Engineer: Which surface of barrier-to-autointegration factor does this antibody Fv cover? Here are the sequences.

Target: MTTSQKHRDFVAEPMGEKPVGSLAGIGEVLGKKLEDKGFDKAYVVLGQFLVLKKDEDLFREWLKDTCGANAKQSRDCFGCLREWCDAFL

Starting Fv: VH: QVQLVQSGAEVKKPGASVKVSCKAFGYTFTDFLIHWVRQAPGQGLEWVGWIYPKYGTTRYAQKFQGRVTMTRDTSISTAYMELSRLRSDDTAVYYCARAALQINWAMDSWGQGTMVTVSS VL: DIQMTQSPSSVSASVGDRVTIACQASQYISNDLNWYQQRPGKAPQLLIYAASNLQSGVPSRFSGSGSGTDFTLTINSLQPEDFATYYCQQDDTTLPTFGGGTKLEIK

In silico complex, binder last:
Amino acid sequence: MTTSQKHRDFVAEPMGEKPVGSLAGIGEVLGKKLEDKGFDKAYVVLGQFLVLKKDEDLFREWLKDTCGANAKQSRDCFGCLREWCDAFL
Amino acid sequence: QVQLVQSGAEVKKPGASVKVSCKAFGYTFTDFLIHWVRQAPGQGLEWVGWIYPKYGTTRYAQKFQGRVTMTRDTSISTAYMELSRLRSDDTAVYYCARAALQINWAMDSWGQGTMVTVSS
Amino acid sequence: DIQMTQSPSSVSASVGDRVTIACQASQYISNDLNWYQQRPGKAPQLLIYAASNLQSGVPSRFSGSGSGTDFTLTINSLQPEDFATYYCQQDDTTLPTFGGGTKLEIK
């Protein structure tokens, strides 16, 4: 699996109060759209991921619907959250 | 008042298909999962699958993979379950049930059930 | 798949009795366990969600407890309308499974 530096940095430690833009696949544009809908911290997006029971299809559709993530962005964000959960939950 | 109303009983021969409908009332259809659960005479409950109407996303129990298709029509708030290549052991009451996409996915409202009888 | 094992498969009791029904998961499911009541000839109805929370409109004589793998439904002071079949069901994953059911009969 080829992962970005952003991905590796995120999964290396507990997420704490990190902004939503710390998630792989979530840049400044998508981050702002998520913030506008109340998803300003990575842990709020984690909450949604867990509500969707870590289902890849449901989560990636939710992300596309919520902030307009494309296929690469939603795949990267899902993978980042899944790996973080495997390490810390 | 939340209500799920299912289509009427069906009698089918082995090898045929059946399509059961489930029309939703009293809530925003696209915000809730629709599960399909069946119950053979004198037996327990068996989960068949779910559809999320907003996206059309589905998951099926492994036992039914390849024989079941779940669809929906959001314009009339109706979910469908089609089961193909019917066998006598598919004879059951088929229920639809909704669940919220929240921390719990409990099936909080159920249709009245649709009896599907498969006999030669 | 997560297997759900209910016990007993049936129980006879009298009006006014206290009854306890057990449900065991084949793996850890935290509190992701629901209970349903099914009266003869009727669709199931949700009683308890997330192991211990009463669904709206369910009488307080019903209670649920447990976490992890072992769960219990308790009915205090049985009423005539409580004679039904009870099912547990896990929603820990997107592949829910039901227990085999417990039939509660009048003695």

Analyst: It covers a patch of helices and the loop between them, where hydrophobic V51, L52, L58 and W62 lie among basic K53 and acidic D55, D57, E61 and D65. All structures and binding effects here are inferred by computation, not observed. Binder residues carry VH or VL, target residues have no prefix, and numbering is sequential along each chain.

In CDR-H2, VH W50, VH Y52 and VH T57 rest against L58, and VH Y55 lies over E61, W62 and D65. VH K54 forms a salt bridge with D65, as VH R59 does with D55. CDR-H3 and CDR-L3 meet the target around K53.

Engineer: What happens with VH T57W in CDR-H2 and VL T94E in CDR-L3?

Analyst: The mutant comes out far behind the starting design in the prediction. Originally VH T57 touches L58, and VL T94 touches K53 and D55. The mutant cannot be placed reliably, so its contacts are unknown. Tryptophan may crowd the helix, or glutamate may repel D55.

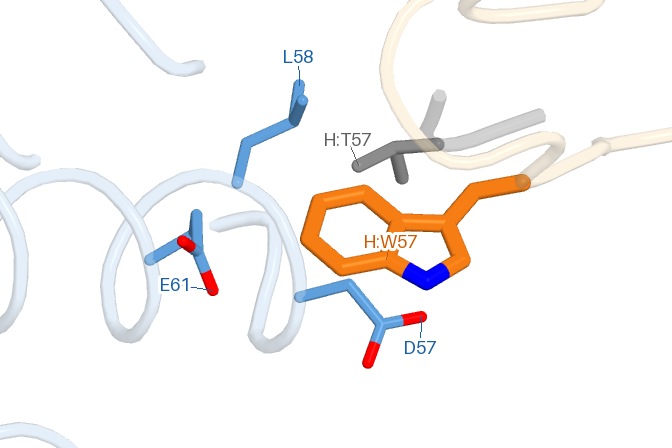
VH T57W is shown near D57, L58 and E61, with the old side chain gray, the new one orange and target residues blue. Here and below, any dashes link polar atoms that lie close in one sampled model; the description keeps to bonds found in a majority of the models.

Engineer: And VH T57F with VL D91Y in CDR-L3?

Analyst: Predicted affinity is much lower, again without a dependable pose. A ring replaces the small threonine beside L58, and another replaces VL D91, whose backbone hydrogen-bonds to K53. Either could be too bulky.

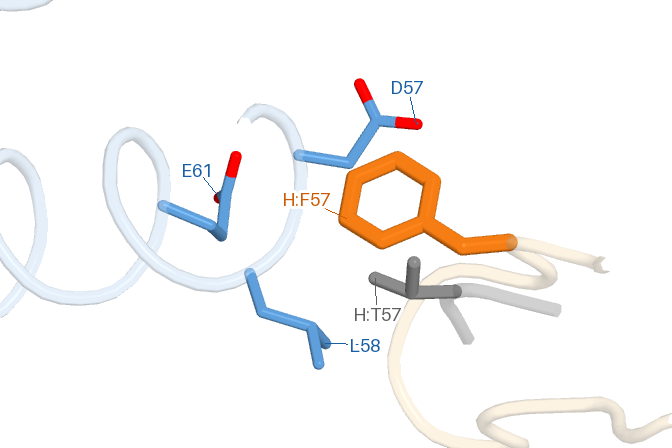
VH T57F is shown with D57, L58 and E61.

Engineer: What about VH W50M, VH Y55K and VH T57D, all in CDR-H2?

Analyst: They are predicted to weaken binding greatly, and no trustworthy structure emerges. The substitutions remove the aromatic rings lying against L58 and W62 and put a carboxylate beside an acidic helix. Any of these could contribute.

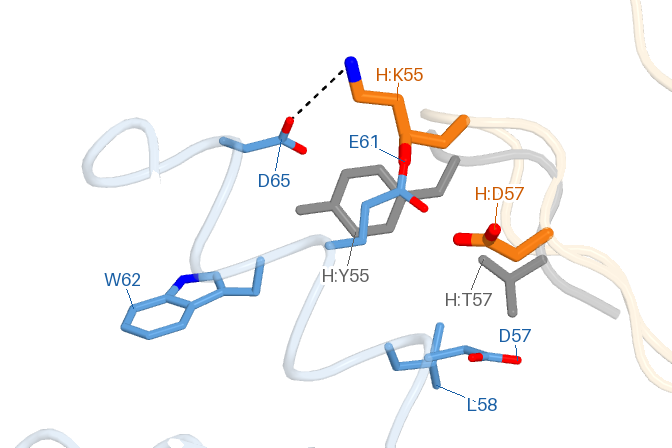
VH Y55K and VH T57D appear with D57, L58, E61, W62 and D65.

Engineer: How does VH Y55I fare with VL D92S in CDR-L3?

Analyst: It comes out ahead in the prediction and becomes the running best. VH I55 touches D57 and E61, giving up the tyrosine's reach to W62 and D65. VH K54 gains a salt bridge with E61, VH T57 trades its L58 contact for a hydrogen bond to D57, and VH I103 loses its backbone bond to K53. VL position 92 only grazes K53 either way. The new polar contacts may outweigh the losses, but neither substitution can be credited alone.

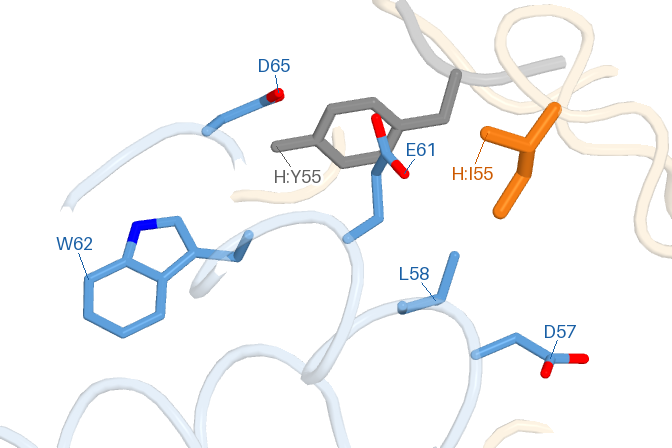
VH Y55I is shown with D57, L58, E61, W62 and D65.

Engineer: From there, what do VH I55Y, VL S92Y and VL T94S do?

Analyst: They are predicted to strengthen binding, and all are carried forward. The restored VH Y55 covers E61, W62 and D65 and hydrogen-bonds to D65. VL S94 leaves K53 and hydrogen-bonds to D55, a natural pairing of hydroxyl and carboxylate, while VL Y92 hardly reaches K53.

Elsewhere, VH W50 gains contact with D55 and VH L101 with L52. VH T57 returns to L58, losing its bond to D57, and VH K54 releases E61. With the VH sequence back to the original, the predicted advantage over the start belongs jointly to VL D92Y and VL T94S.

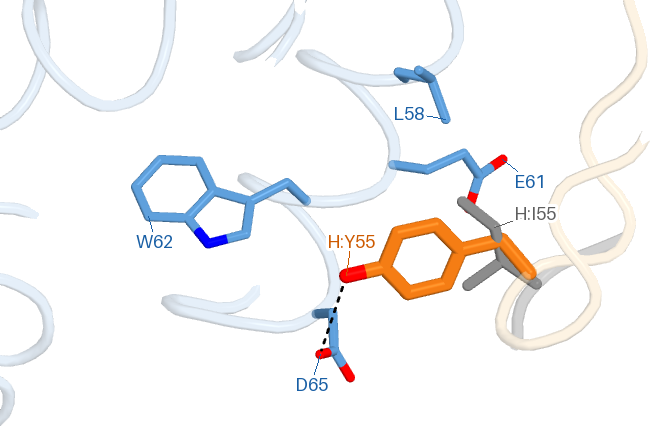
VH I55Y appears with L58, E61, W62 and D65, the old binder laid onto the new pose.

Engineer: What about VH W50L, VL S94R and, in CDR-H3, VH I103D?

Analyst: The combination is predicted to be very harmful, leaving the binding arrangement uncertain. In the running best, VH W50 spans D55 and L58, the VH I103 backbone bonds to K53, and VL S94 bonds to D55. Leucine offers less surface than tryptophan, and arginine, though complementary to D55 in charge, may not fit where serine does. The aspartate's role is unclear.

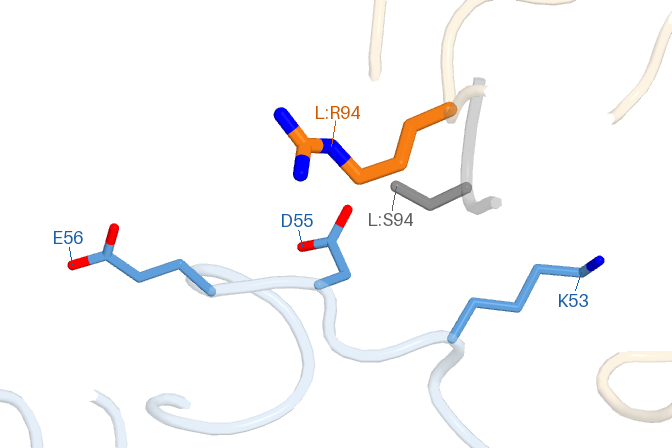
VL S94R is shown with K53, D55 and E56.

Engineer: And VH Y55R with VH R59S, both in CDR-H2?

Analyst: That mutant falls far behind in the prediction. VH R55 still touches E61 and forms a salt bridge with D65, but no longer meets W62. VH S59 loses the salt bridges that arginine makes with D55 and D57 in the running best. Although VH T57 gains a hydrogen bond to E61, the new contacts apparently cannot replace the aromatic packing, the long arginine's reach, or both.

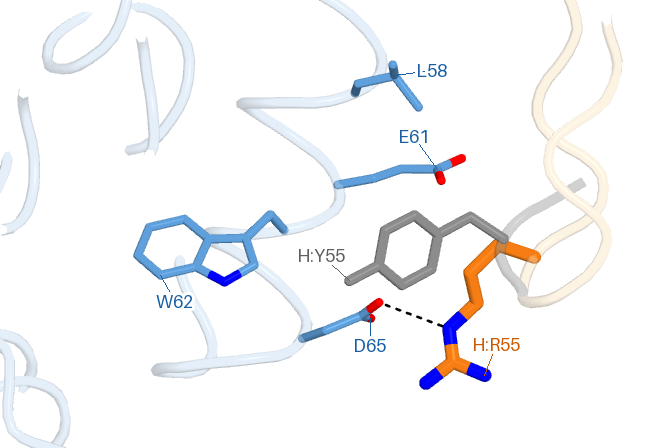
VH Y55R is shown with L58, E61, W62 and D65.

Engineer: What comes of VH I103N and VH M107A in CDR-H3?

Analyst: Predicted affinity is higher, making this the running best. VH N103 lacks the isoleucine's backbone bond to K53, and VH position 107 has no lasting target contact before or after. The gains appear elsewhere: VH N104 hydrogen-bonds to K53, VL D32 forms a salt bridge with it, and VH Y55 reaches L58. One or both substitutions may let the loop settle so that polar partners surround the lysine's positive charge.

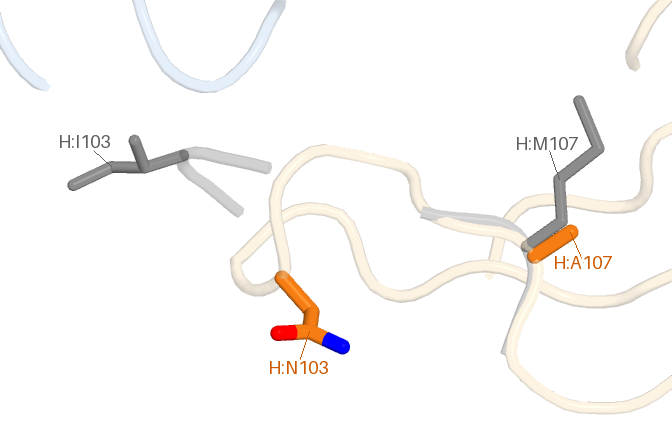
VH I103N and VH M107A are shown with the old binder laid onto the new pose and no target residue near enough to draw.

Engineer: How about VH W50H and VH Y52V in CDR-H2?

Analyst: They are predicted to weaken binding sharply, and the complex has no reliable geometry. Both original rings lie against L58, with VH W50 also touching D55. A smaller, more polar histidine and a short valine probably cover that leucine poorly.

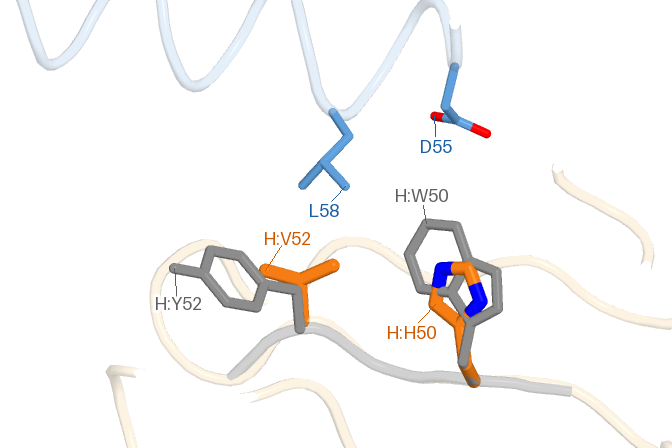
VH W50H and VH Y52V appear with D55 and L58, the mutant laid onto the earlier design's pose.

Engineer: What about VH T57I with VL L33V in CDR-L1?

Analyst: The pair is predicted to be harmless but no real improvement, so the running best stays. VH I57 keeps the threonine's contacts with D57 and L58 and adds E61. VH R59 gains packing against D57, while VH Y55 loses L58. VL position 33 makes no persistent contact in either form. VH position 57 seems to tolerate another beta-branched side chain, even without a hydroxyl.

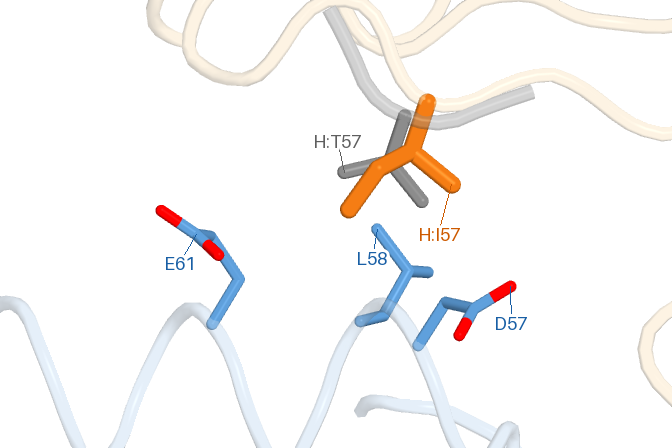
VH T57I is shown with D57, L58 and E61.

Engineer: And VH T57I together with VH N103V and VL S94T?

Analyst: Here predicted affinity is far lower. VH I57 again adds E61, and VH V103 regains the backbone bond to K53. However, VL T94 touches K53 and D55 without serine's hydrogen bond, VH N104 loses its bond to K53, VH W50 leaves D55, and VH Y55 leaves L58. Since the previous mutant tolerates VH T57I, suspicion falls on the other two substitutions, which may disturb the polar contacts with the target's loop.

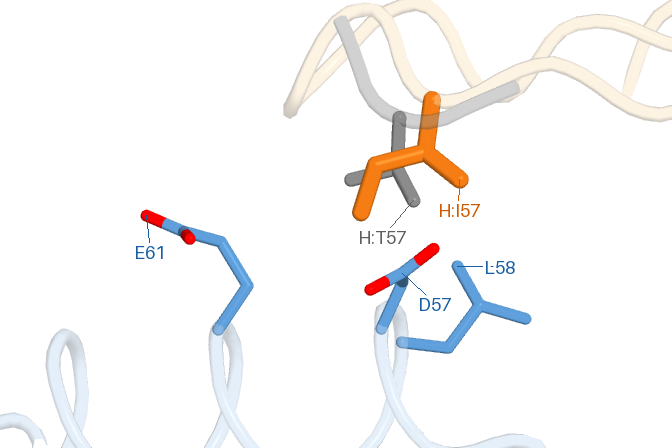
This mutant's VH T57I appears with D57, L58 and E61.

Engineer: What do VH N104E in CDR-H3 and VL D32Y in CDR-L1 do?

Analyst: They put the mutant far behind in the prediction. The VH N104 hydrogen bond and VL D32 salt bridge to K53 disappear, and both replacements merely brush the lysine. VL D91 also loses the salt bridge it makes with K53 in the running best. Glutamate supplies a negative charge, so placement seems to matter as well as charge.

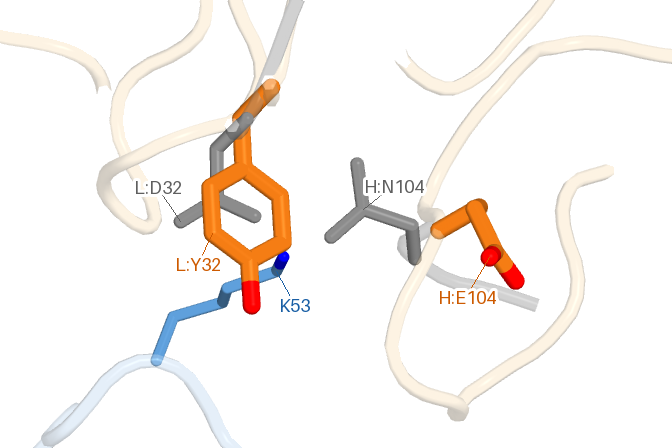
VH N104E and VL D32Y are shown with K53.

Engineer: How do VH Q102V in CDR-H3 and VL T93I in CDR-L3 fare?

Analyst: They are predicted to be harmful, though less severely than the previous pair. Before and after, VH position 102 only skims V51 and VL position 93 only skims K53. The contacts do not explain this result.

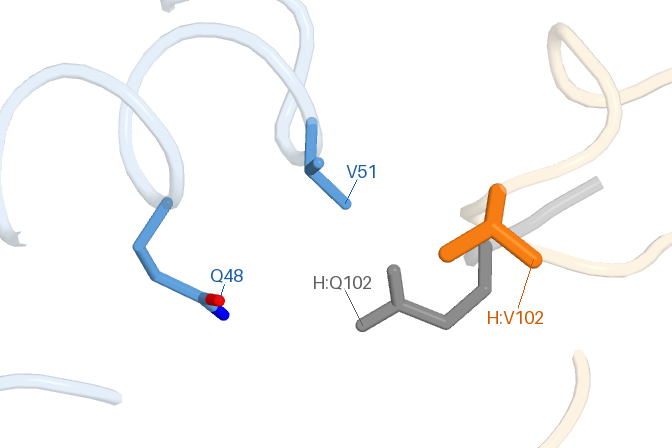
VH Q102V is shown with Q48 and V51.

Engineer: And VH L101D in CDR-H3 with VL Y92H?

Analyst: Predicted affinity is much lower. VH L101 rests against L52, a hydrophobic match that aspartate does not maintain. VL H92, like the tyrosine, scarcely meets K53. VH N103 gains contact with V51, but VH W105 loses its hydrogen bond to the V51 backbone, and VH N104 and VL D32 lose their bonds to K53. The leucine may help hold CDR-H3 in place, although the VL substitution could share the blame.

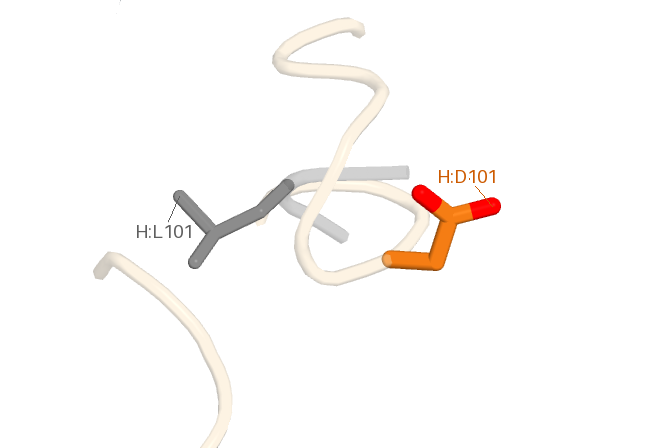
VH L101D is shown with the old binder laid onto the new pose and no target residue close enough to appear.

Engineer: What about VH T57N, VL T93W and, in CDR-H3, VH W105L?

Analyst: They are predicted to weaken binding greatly, with no convincing placement on the target. VH W105 lies against L52, K53 and L58 and hydrogen-bonds to the V51 backbone, and leucine has neither its broad ring nor its side-chain donor. That is a plausible cause, but VH T57 beside D57 and L58 changes too, as does VL T93 at the edge of K53.

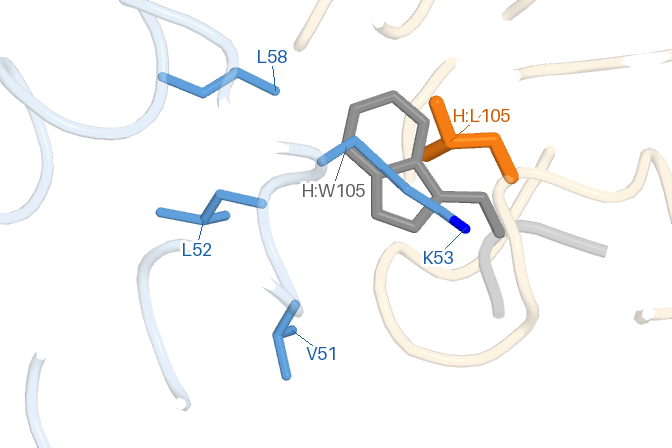
VH W105L is shown with V51, L52, K53 and L58.

Engineer: Which design is best overall?

Analyst: The one carrying VH I103N, VH M107A, VL D92Y and VL T94S. It comes out far ahead of the start in the prediction, with a confidently modelled interface.

Final Fv: VH: QVQLVQSGAEVKKPGASVKVSCKAFGYTFTDFLIHWVRQAPGQGLEWVGWIYPKYGTTRYAQKFQGRVTMTRDTSISTAYMELSRLRSDDTAVYYCARAALQNNWAADSWGQGTMVTVSS VL: DIQMTQSPSSVSASVGDRVTIACQASQYISNDLNWYQQRPGKAPQLLIYAASNLQSGVPSRFSGSGSGTDFTLTINSLQPEDFATYYCQQDYTSLPTFGGGTKLEIK

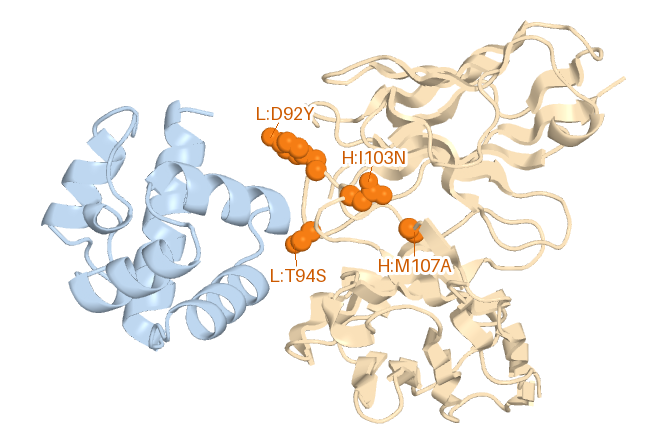
The whole final complex shows the target in pale blue and the binder in pale orange, with side chains that differ from the start as orange spheres.

Engineer: So what does this target want from a binder?

Analyst: The predictions favor covering its hydrophobic residues while pairing the surrounding charges. That means aromatic VH W50, VH Y52, VH Y55 and VH W105 around L58, and hydrophobic VH L101 against L52. K53 is met by acidic VL D32 and VL D91 and the amide of VH N104. The target's acids are met by basic VH K54 at D65, basic VH R59 at D55 and D57, and the small hydroxyl side chain of VL S94 at D55.

Isoleucine appears tolerable at VH positions 55 and 57 in some combinations. The predictions disfavor mutants with large rings at VH position 57, smaller replacements for the interface tryptophans, charges at VH position 55, VH position 101 or VL position 94, or a disrupted polar pocket around K53. Because every mutant combines substitutions, these preferences for individual positions remain inferences.